Tuning a nanobody against a DUF4262 protein

The starting design was a 123-residue nanobody (VHH), set against a DUF4262 domain-containing protein from Sphingomonadaceae. All the structures here were modelled, so every effect on binding is a prediction rather than a measurement.

Target sequence: MMHSDFENWLCDTVDTVGWAVLSVAPRTDSNDPEEWFSYSIGLTKTFGWPEFICFGLTTETRCHMINDAVEECRRKERAPEAGFRLSEVLNGYDTLLAEGSSIPDSYFGSAEWFARQSNIELPIKRLQLLWPDADGYFPDDNRCAEGVRLEQTPLEKA

Starting nanobody: QVQLQESGGGLVQAGGSLRVSCAASGRTLSGYTMAWFRQAPGKEREFLAAMSRSGSTDYGDSVRGRFTISRDYAKNSVDLQLDGLRPEDTAVYYCAATLLGPRFRKDYFYQYWGQGTQVTVSS

Residues are numbered sequentially along each chain, without an antibody numbering scheme. The nanobody sat on the target mainly through its CDR3 loop. Its L99 lay against the target's W131, V148 and E151, its L100 against L57, and its F104 across the loop residues L90, N91 and Y93. The backbone of Y108 hydrogen-bonded to the target's T58 and T61, while the residue also rested on E60 and H64 in a helix, with F109 next to it on T61.

Further along CDR3, Q111 hydrogen-bonded to the target's E151 and touched E34, L57 and T58, and Y112 also met E34. From CDR2, R53 formed a salt bridge with the target's D135. A script chose the mutations, all of them in the nanobody, and applied each set to the running best, which at first was this design.

1. Our model estimated that Y108I with F109S greatly diminished binding. These neighboring CDR3 aromatics had covered the target's helix at E60, T61 and H64, and without them the nanobody had no reliable placement. Isoleucine is branched and serine is small, so neither offers the flat face of a ring. Lost coverage of the helix was a plausible cause, though the two effects could not be separated. The starting design stayed the running best.

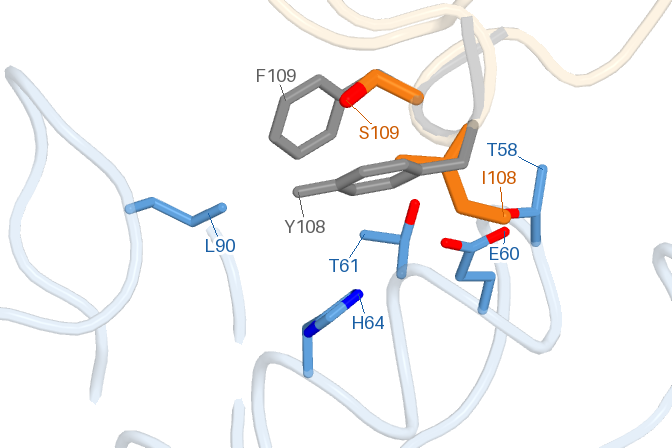
Y108I and F109S, laid onto the earlier pose near the target's T58, E60, T61 and H64, with old side chains in gray, new ones in orange and target residues in blue. Each close-up shows one of several predicted models, with close polar atoms joined by dashes; some don't hold up in repeat predictions, and the text doesn't count them.

2. With Y32K and F104Y in place, binding was expected to decrease sharply relative to the running best. Y32 in CDR1 had only grazed the target's E151, whereas F104 had lain against L90, N91 and Y93. A lysine near a glutamate looks attractive on paper, but no dependable pose emerged to show such a pairing. The added hydroxyl at 104 may have crowded the target loop, or the nanobody may have needed its ring at 32. Neither mutation was kept.

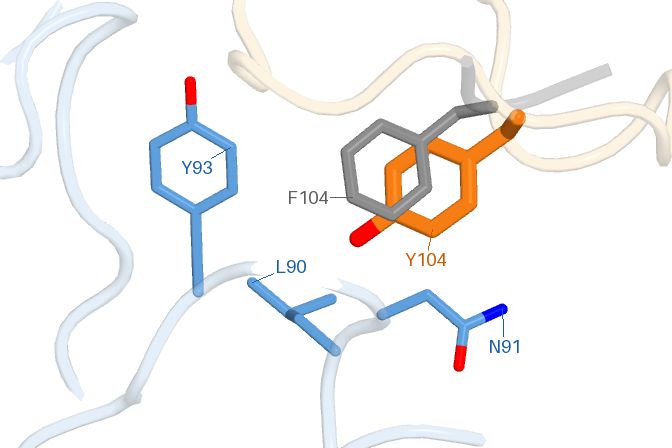
F104Y beside the target's L90, N91 and Y93.

3. As a result of R53Y and F109N, predicted affinity increased. Position 53 gave up its salt bridge to the target's D135, and the tyrosine found no steady partner. At 109, a ring that had simply leaned on the target's T61 became an amide that hydrogen-bonded to it. That polar match with threonine was the more visible explanation, although neither mutation was tried alone. The salt bridge was evidently dispensable in this combination, and the mutant became the running best.

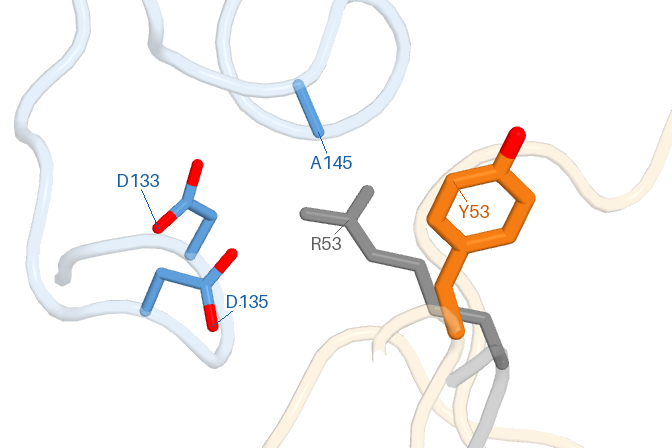
R53Y near the target's D133, D135 and A145.

4. When F104W and Y112E went into the binder, computed affinity for the target fell steeply. F104 had been resting on the target's L90 and Y93, and Y112 had both touched and hydrogen-bonded to E34. The model could not place the mutant with any certainty. Tryptophan may have been too bulky for the loop, and a glutamate at 112 would have brought negative charge toward the already negative E34. Both mutations were dropped.

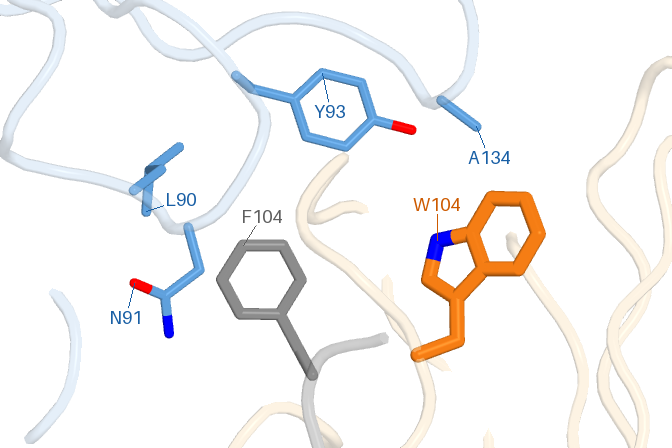
F104W with the target's L90, N91, Y93 and A134.

5. Swapped into the running best, S54Q and G101R severely impaired predicted binding. S54 in CDR2 had hydrogen-bonded to the target's D135, and G101 in CDR3 had just brushed Y93 and A134. No convincing complex formed. Glutamine may have been too long to reproduce the serine's bond, while arginine demanded room where there had been no side chain at all. Glycine also permits backbone angles that other residues resist. The running best was unchanged.

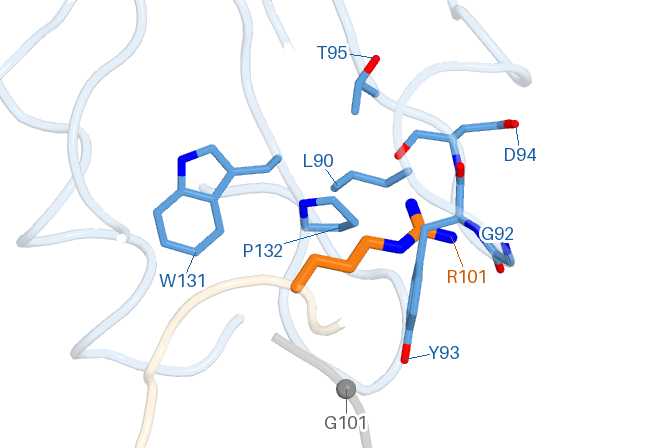
G101R, overlaid on the earlier pose among the target's L90, Y93, W131 and P132.

6. The model estimated that S52K with F104Y weakened binding by a wide margin. S52 in CDR2 had sat at the edge of the target's A134, and F104 against L90 and Y93, but the mutant's position was left unresolved. A long, charged lysine is an awkward partner for a small nonpolar alanine. Tyrosine at 104 had now appeared in two heavy losses, which made it suspect, though each time it had company. This pair was set aside.

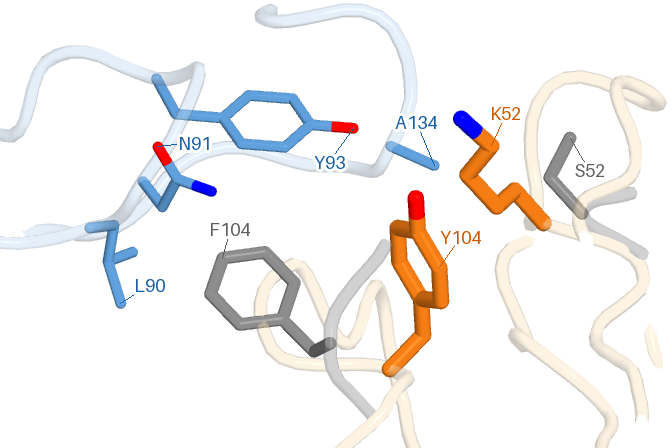
F104Y and S52K, overlaid on the earlier pose near the target's L90, N91, Y93 and A134.

7. For the mutant carrying L99Y and Y108R, binding was expected to drop far below that of the running best. L99 had nestled among the target's W131, G147, V148 and E151, and Y108 had covered E60, T61 and H64. Changing both left no trustworthy pose. A rigid tyrosine may not have fitted the leucine's niche, and arginine, despite the nearby E60, may have been a poor substitute for a ring. Neither was carried forward.

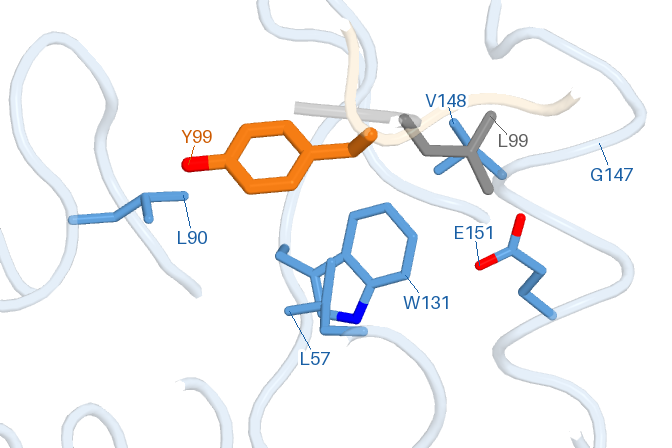
L99Y among the target's L57, W131, G147, V148 and E151.

8. Following F104N and Y108F, modelled affinity rose. N104 lost the old contact with the target's Y93, but stayed against L90 and formed a hydrogen bond to the backbone of N91. The neighboring binder residue R103 also gained a backbone hydrogen bond with N91. F108 kept all the tyrosine's contacts, so the hydroxyl seemed unnecessary. The new bonds suggested that this target loop suited a compact polar partner, though the gain belonged to the pair. This became the running best.

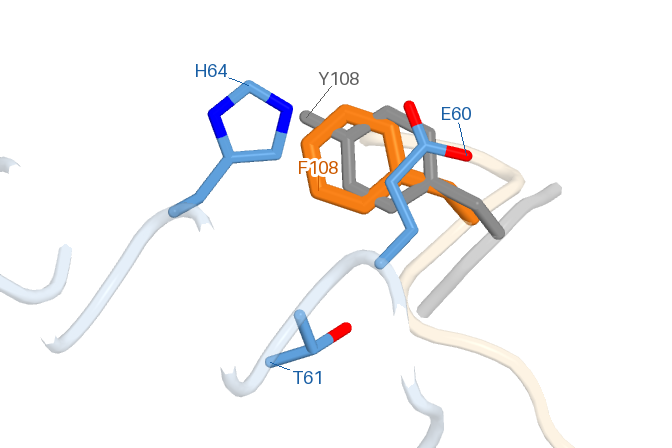
Y108F against the target's E60, T61 and H64.

9. When G31D, S52T and L99M were put into the binder, its predicted affinity went up. G31 in CDR1 had hardly reached the target's A145, whereas D31 hydrogen-bonded to the backbone of G147. Threonine's extra methyl group turned a glancing touch on A134 into real packing. The flexible M99 kept the leucine's contacts with W131, V148 and E151 and also reached G147. Each change plausibly tightened the fit, and all three passed together into the new running best.

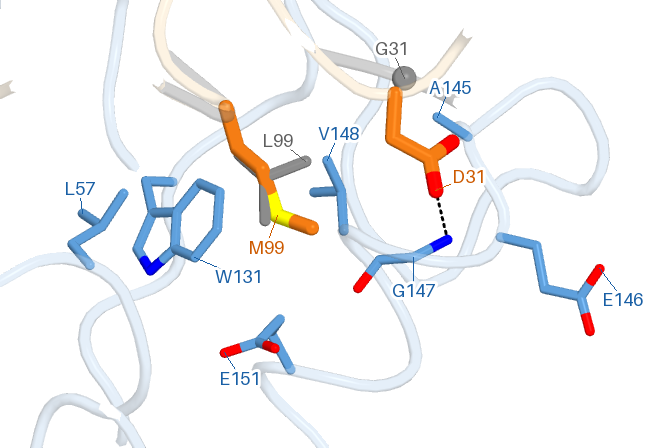
L99M and G31D near the target's W131, A145, G147, V148 and E151.

10. Added to the running best, S56T and Q111K boosted computed binding. Position 56 in CDR2 had no lasting contact with the target before or after. At 111, glutamine had been lying against the target's L57, and lysine lay against T58 instead. A positive charge might suit a neighborhood containing the target's E34 and E151, but no salt bridge appeared, so the contacts did not really explain the gain. Both mutations were carried forward.

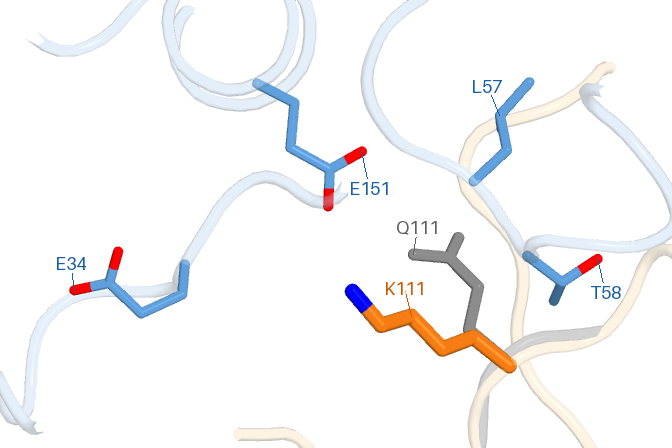
Q111K with the target's E34, L57, T58 and E151.

11. Our model estimated that G101V with K111N cut binding drastically. G101 had been in faint contact with the target's Y93 and A134, and K111 had rested on T58. The mutant settled into no clear position. Asparagine removed both the reach and the charge of lysine. Valine, like arginine before it, put a side chain on 101, hinting that the loop needed glycine's small size or flexibility. The running best stood.

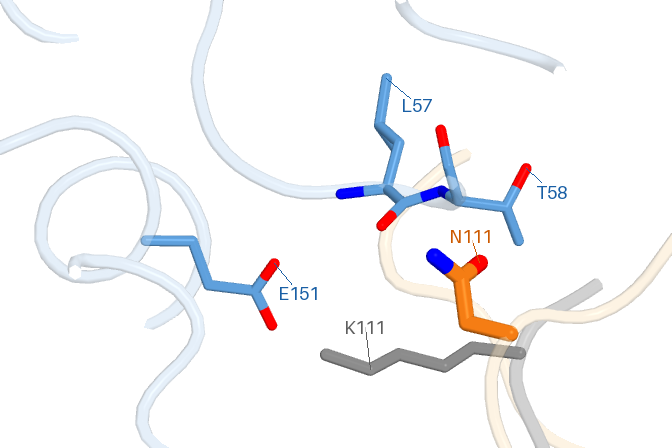
K111N near the target's L57, T58 and E151.

12. Once L100W and P102F were introduced, binding was expected to decrease greatly. L100 had bridged the target's L57 and L90, a natural nonpolar match, while P102 had only skimmed Y93. With two large rings in their place, the model found no arrangement it could trust. The rings may have overfilled the space, and losing proline may have loosened the shape of CDR3. Both were discarded.

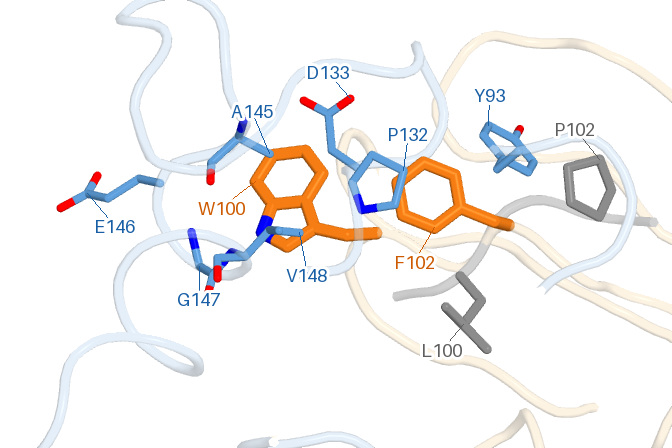
L100W and P102F, overlaid on the earlier pose near the target's Y93, P132, D133, A145 and V148.

13. As a result of D31G, N104A and K111Q, predicted affinity decreased heavily. Glycine at 31 lost the hydrogen bond to the target's G147 backbone. Alanine at 104 lost both the bond to the N91 backbone and the packing against L90 and N91. Glutamine at 111 shifted from T58 back to L57. The result supported the value of those polar links to the target's backbone, without showing which mattered more. The running best kept D31, N104 and K111.

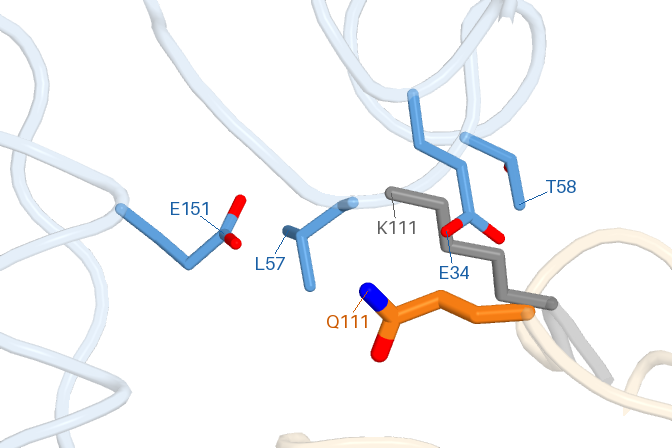
K111Q beside the target's E34, L57, T58 and E151.

14. When P102A and F108A entered the binder, modelled affinity fell a long way. A108 kept its backbone hydrogen bonds to the target's T58 and T61 and still touched E60, but no longer covered T61 and H64. Meanwhile the binder's N104 came away from L90 and N91, perhaps because the loop shifted without its proline. New hydrogen bonds, from A102 to the target's Y93 and from the binder's Y53 to A134, did not make up the difference. The mutant was not kept.

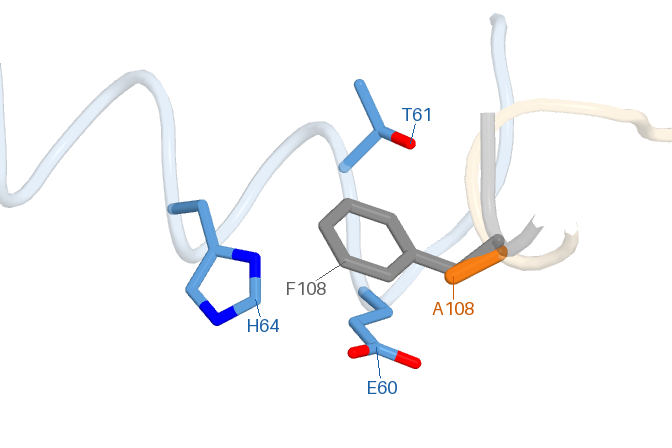
F108A facing the target's E60, T61 and H64.

15. Swapped into the running best, D31E, M99L and K111Q impaired predicted binding. E31 kept the bond to the target's G147 backbone, but its longer side chain brought negative charge close to E146. L99 lost methionine's contact with G147. Q111 traded T58 for L57 and hydrogen-bonded to E151, and the binder's Y53 gained a bond to D135. Charge repulsion, looser packing or the missing lysine may have outweighed these additions, and the running best remained as it was.

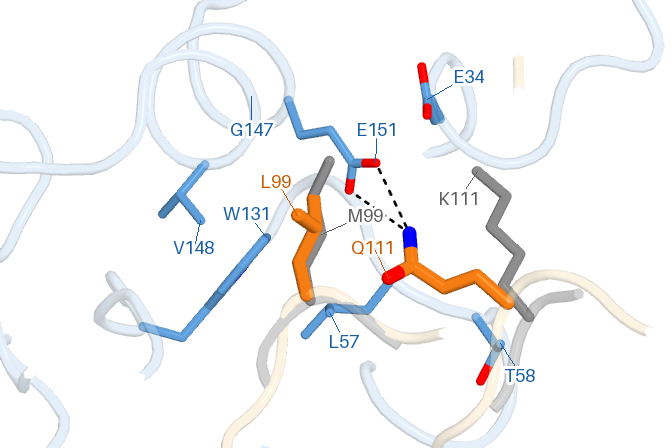
M99L and K111Q with the target's L57, T58, W131, G147, V148 and E151.

The best design overall was mutant 10, which carried G31D, S52T, R53Y, S56T, L99M, F104N, Y108F, F109N and Q111K. It was predicted to bind far better than the starting design, and its interface was modelled with confidence.

Final nanobody: QVQLQESGGGLVQAGGSLRVSCAASGRTLSDYTMAWFRQAPGKEREFLAAMTYSGTTDYGDSVRGRFTISRDYAKNSVDLQLDGLRPEDTAVYYCAATMLGPRNRKDFNYKYWGQGTQVTVSS

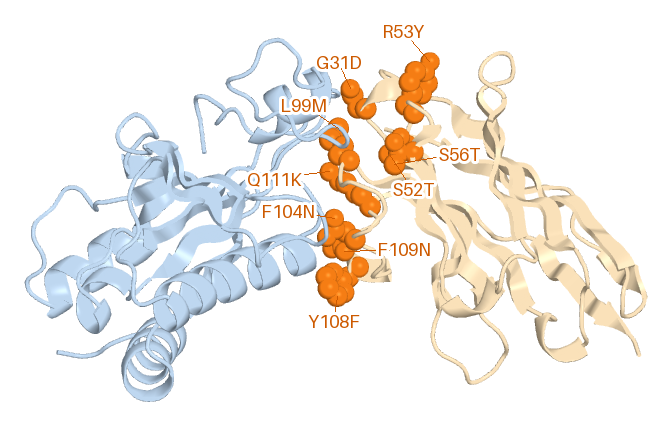
The whole final complex, with the target in pale blue, the binder in pale orange and the side chains that differ from the start as orange spheres.

The predictions favored a binder whose CDR3 carried most of the interface. That meant a flexible nonpolar methionine at 99 against the target's W131, G147, V148 and E151, and leucine at 100 against L57 and L90. The target's L90 and N91 were best served by asparagine at 104, with R103 alongside. The stretch from T58 to H64 suited an aromatic ring at 108, asparagine at 109 bonding to T61, and lysine at 111 beside T58. Outside CDR3, the predictions favored a short aspartate at 31 for the G147 backbone and threonine at 52 for A134.

They disfavored larger rings at 99, 100 and 104, alanine at 104, removal of the ring at 108, and replacement of G101 or P102. Glutamate at 31 or 112, near the target's E146 or E34, also appeared only in designs predicted to bind less well. Since mutations always came in groups, these preferences are inferences, but together they pointed to snug packing and short polar side chains in reach of a partner, rather than to added bulk.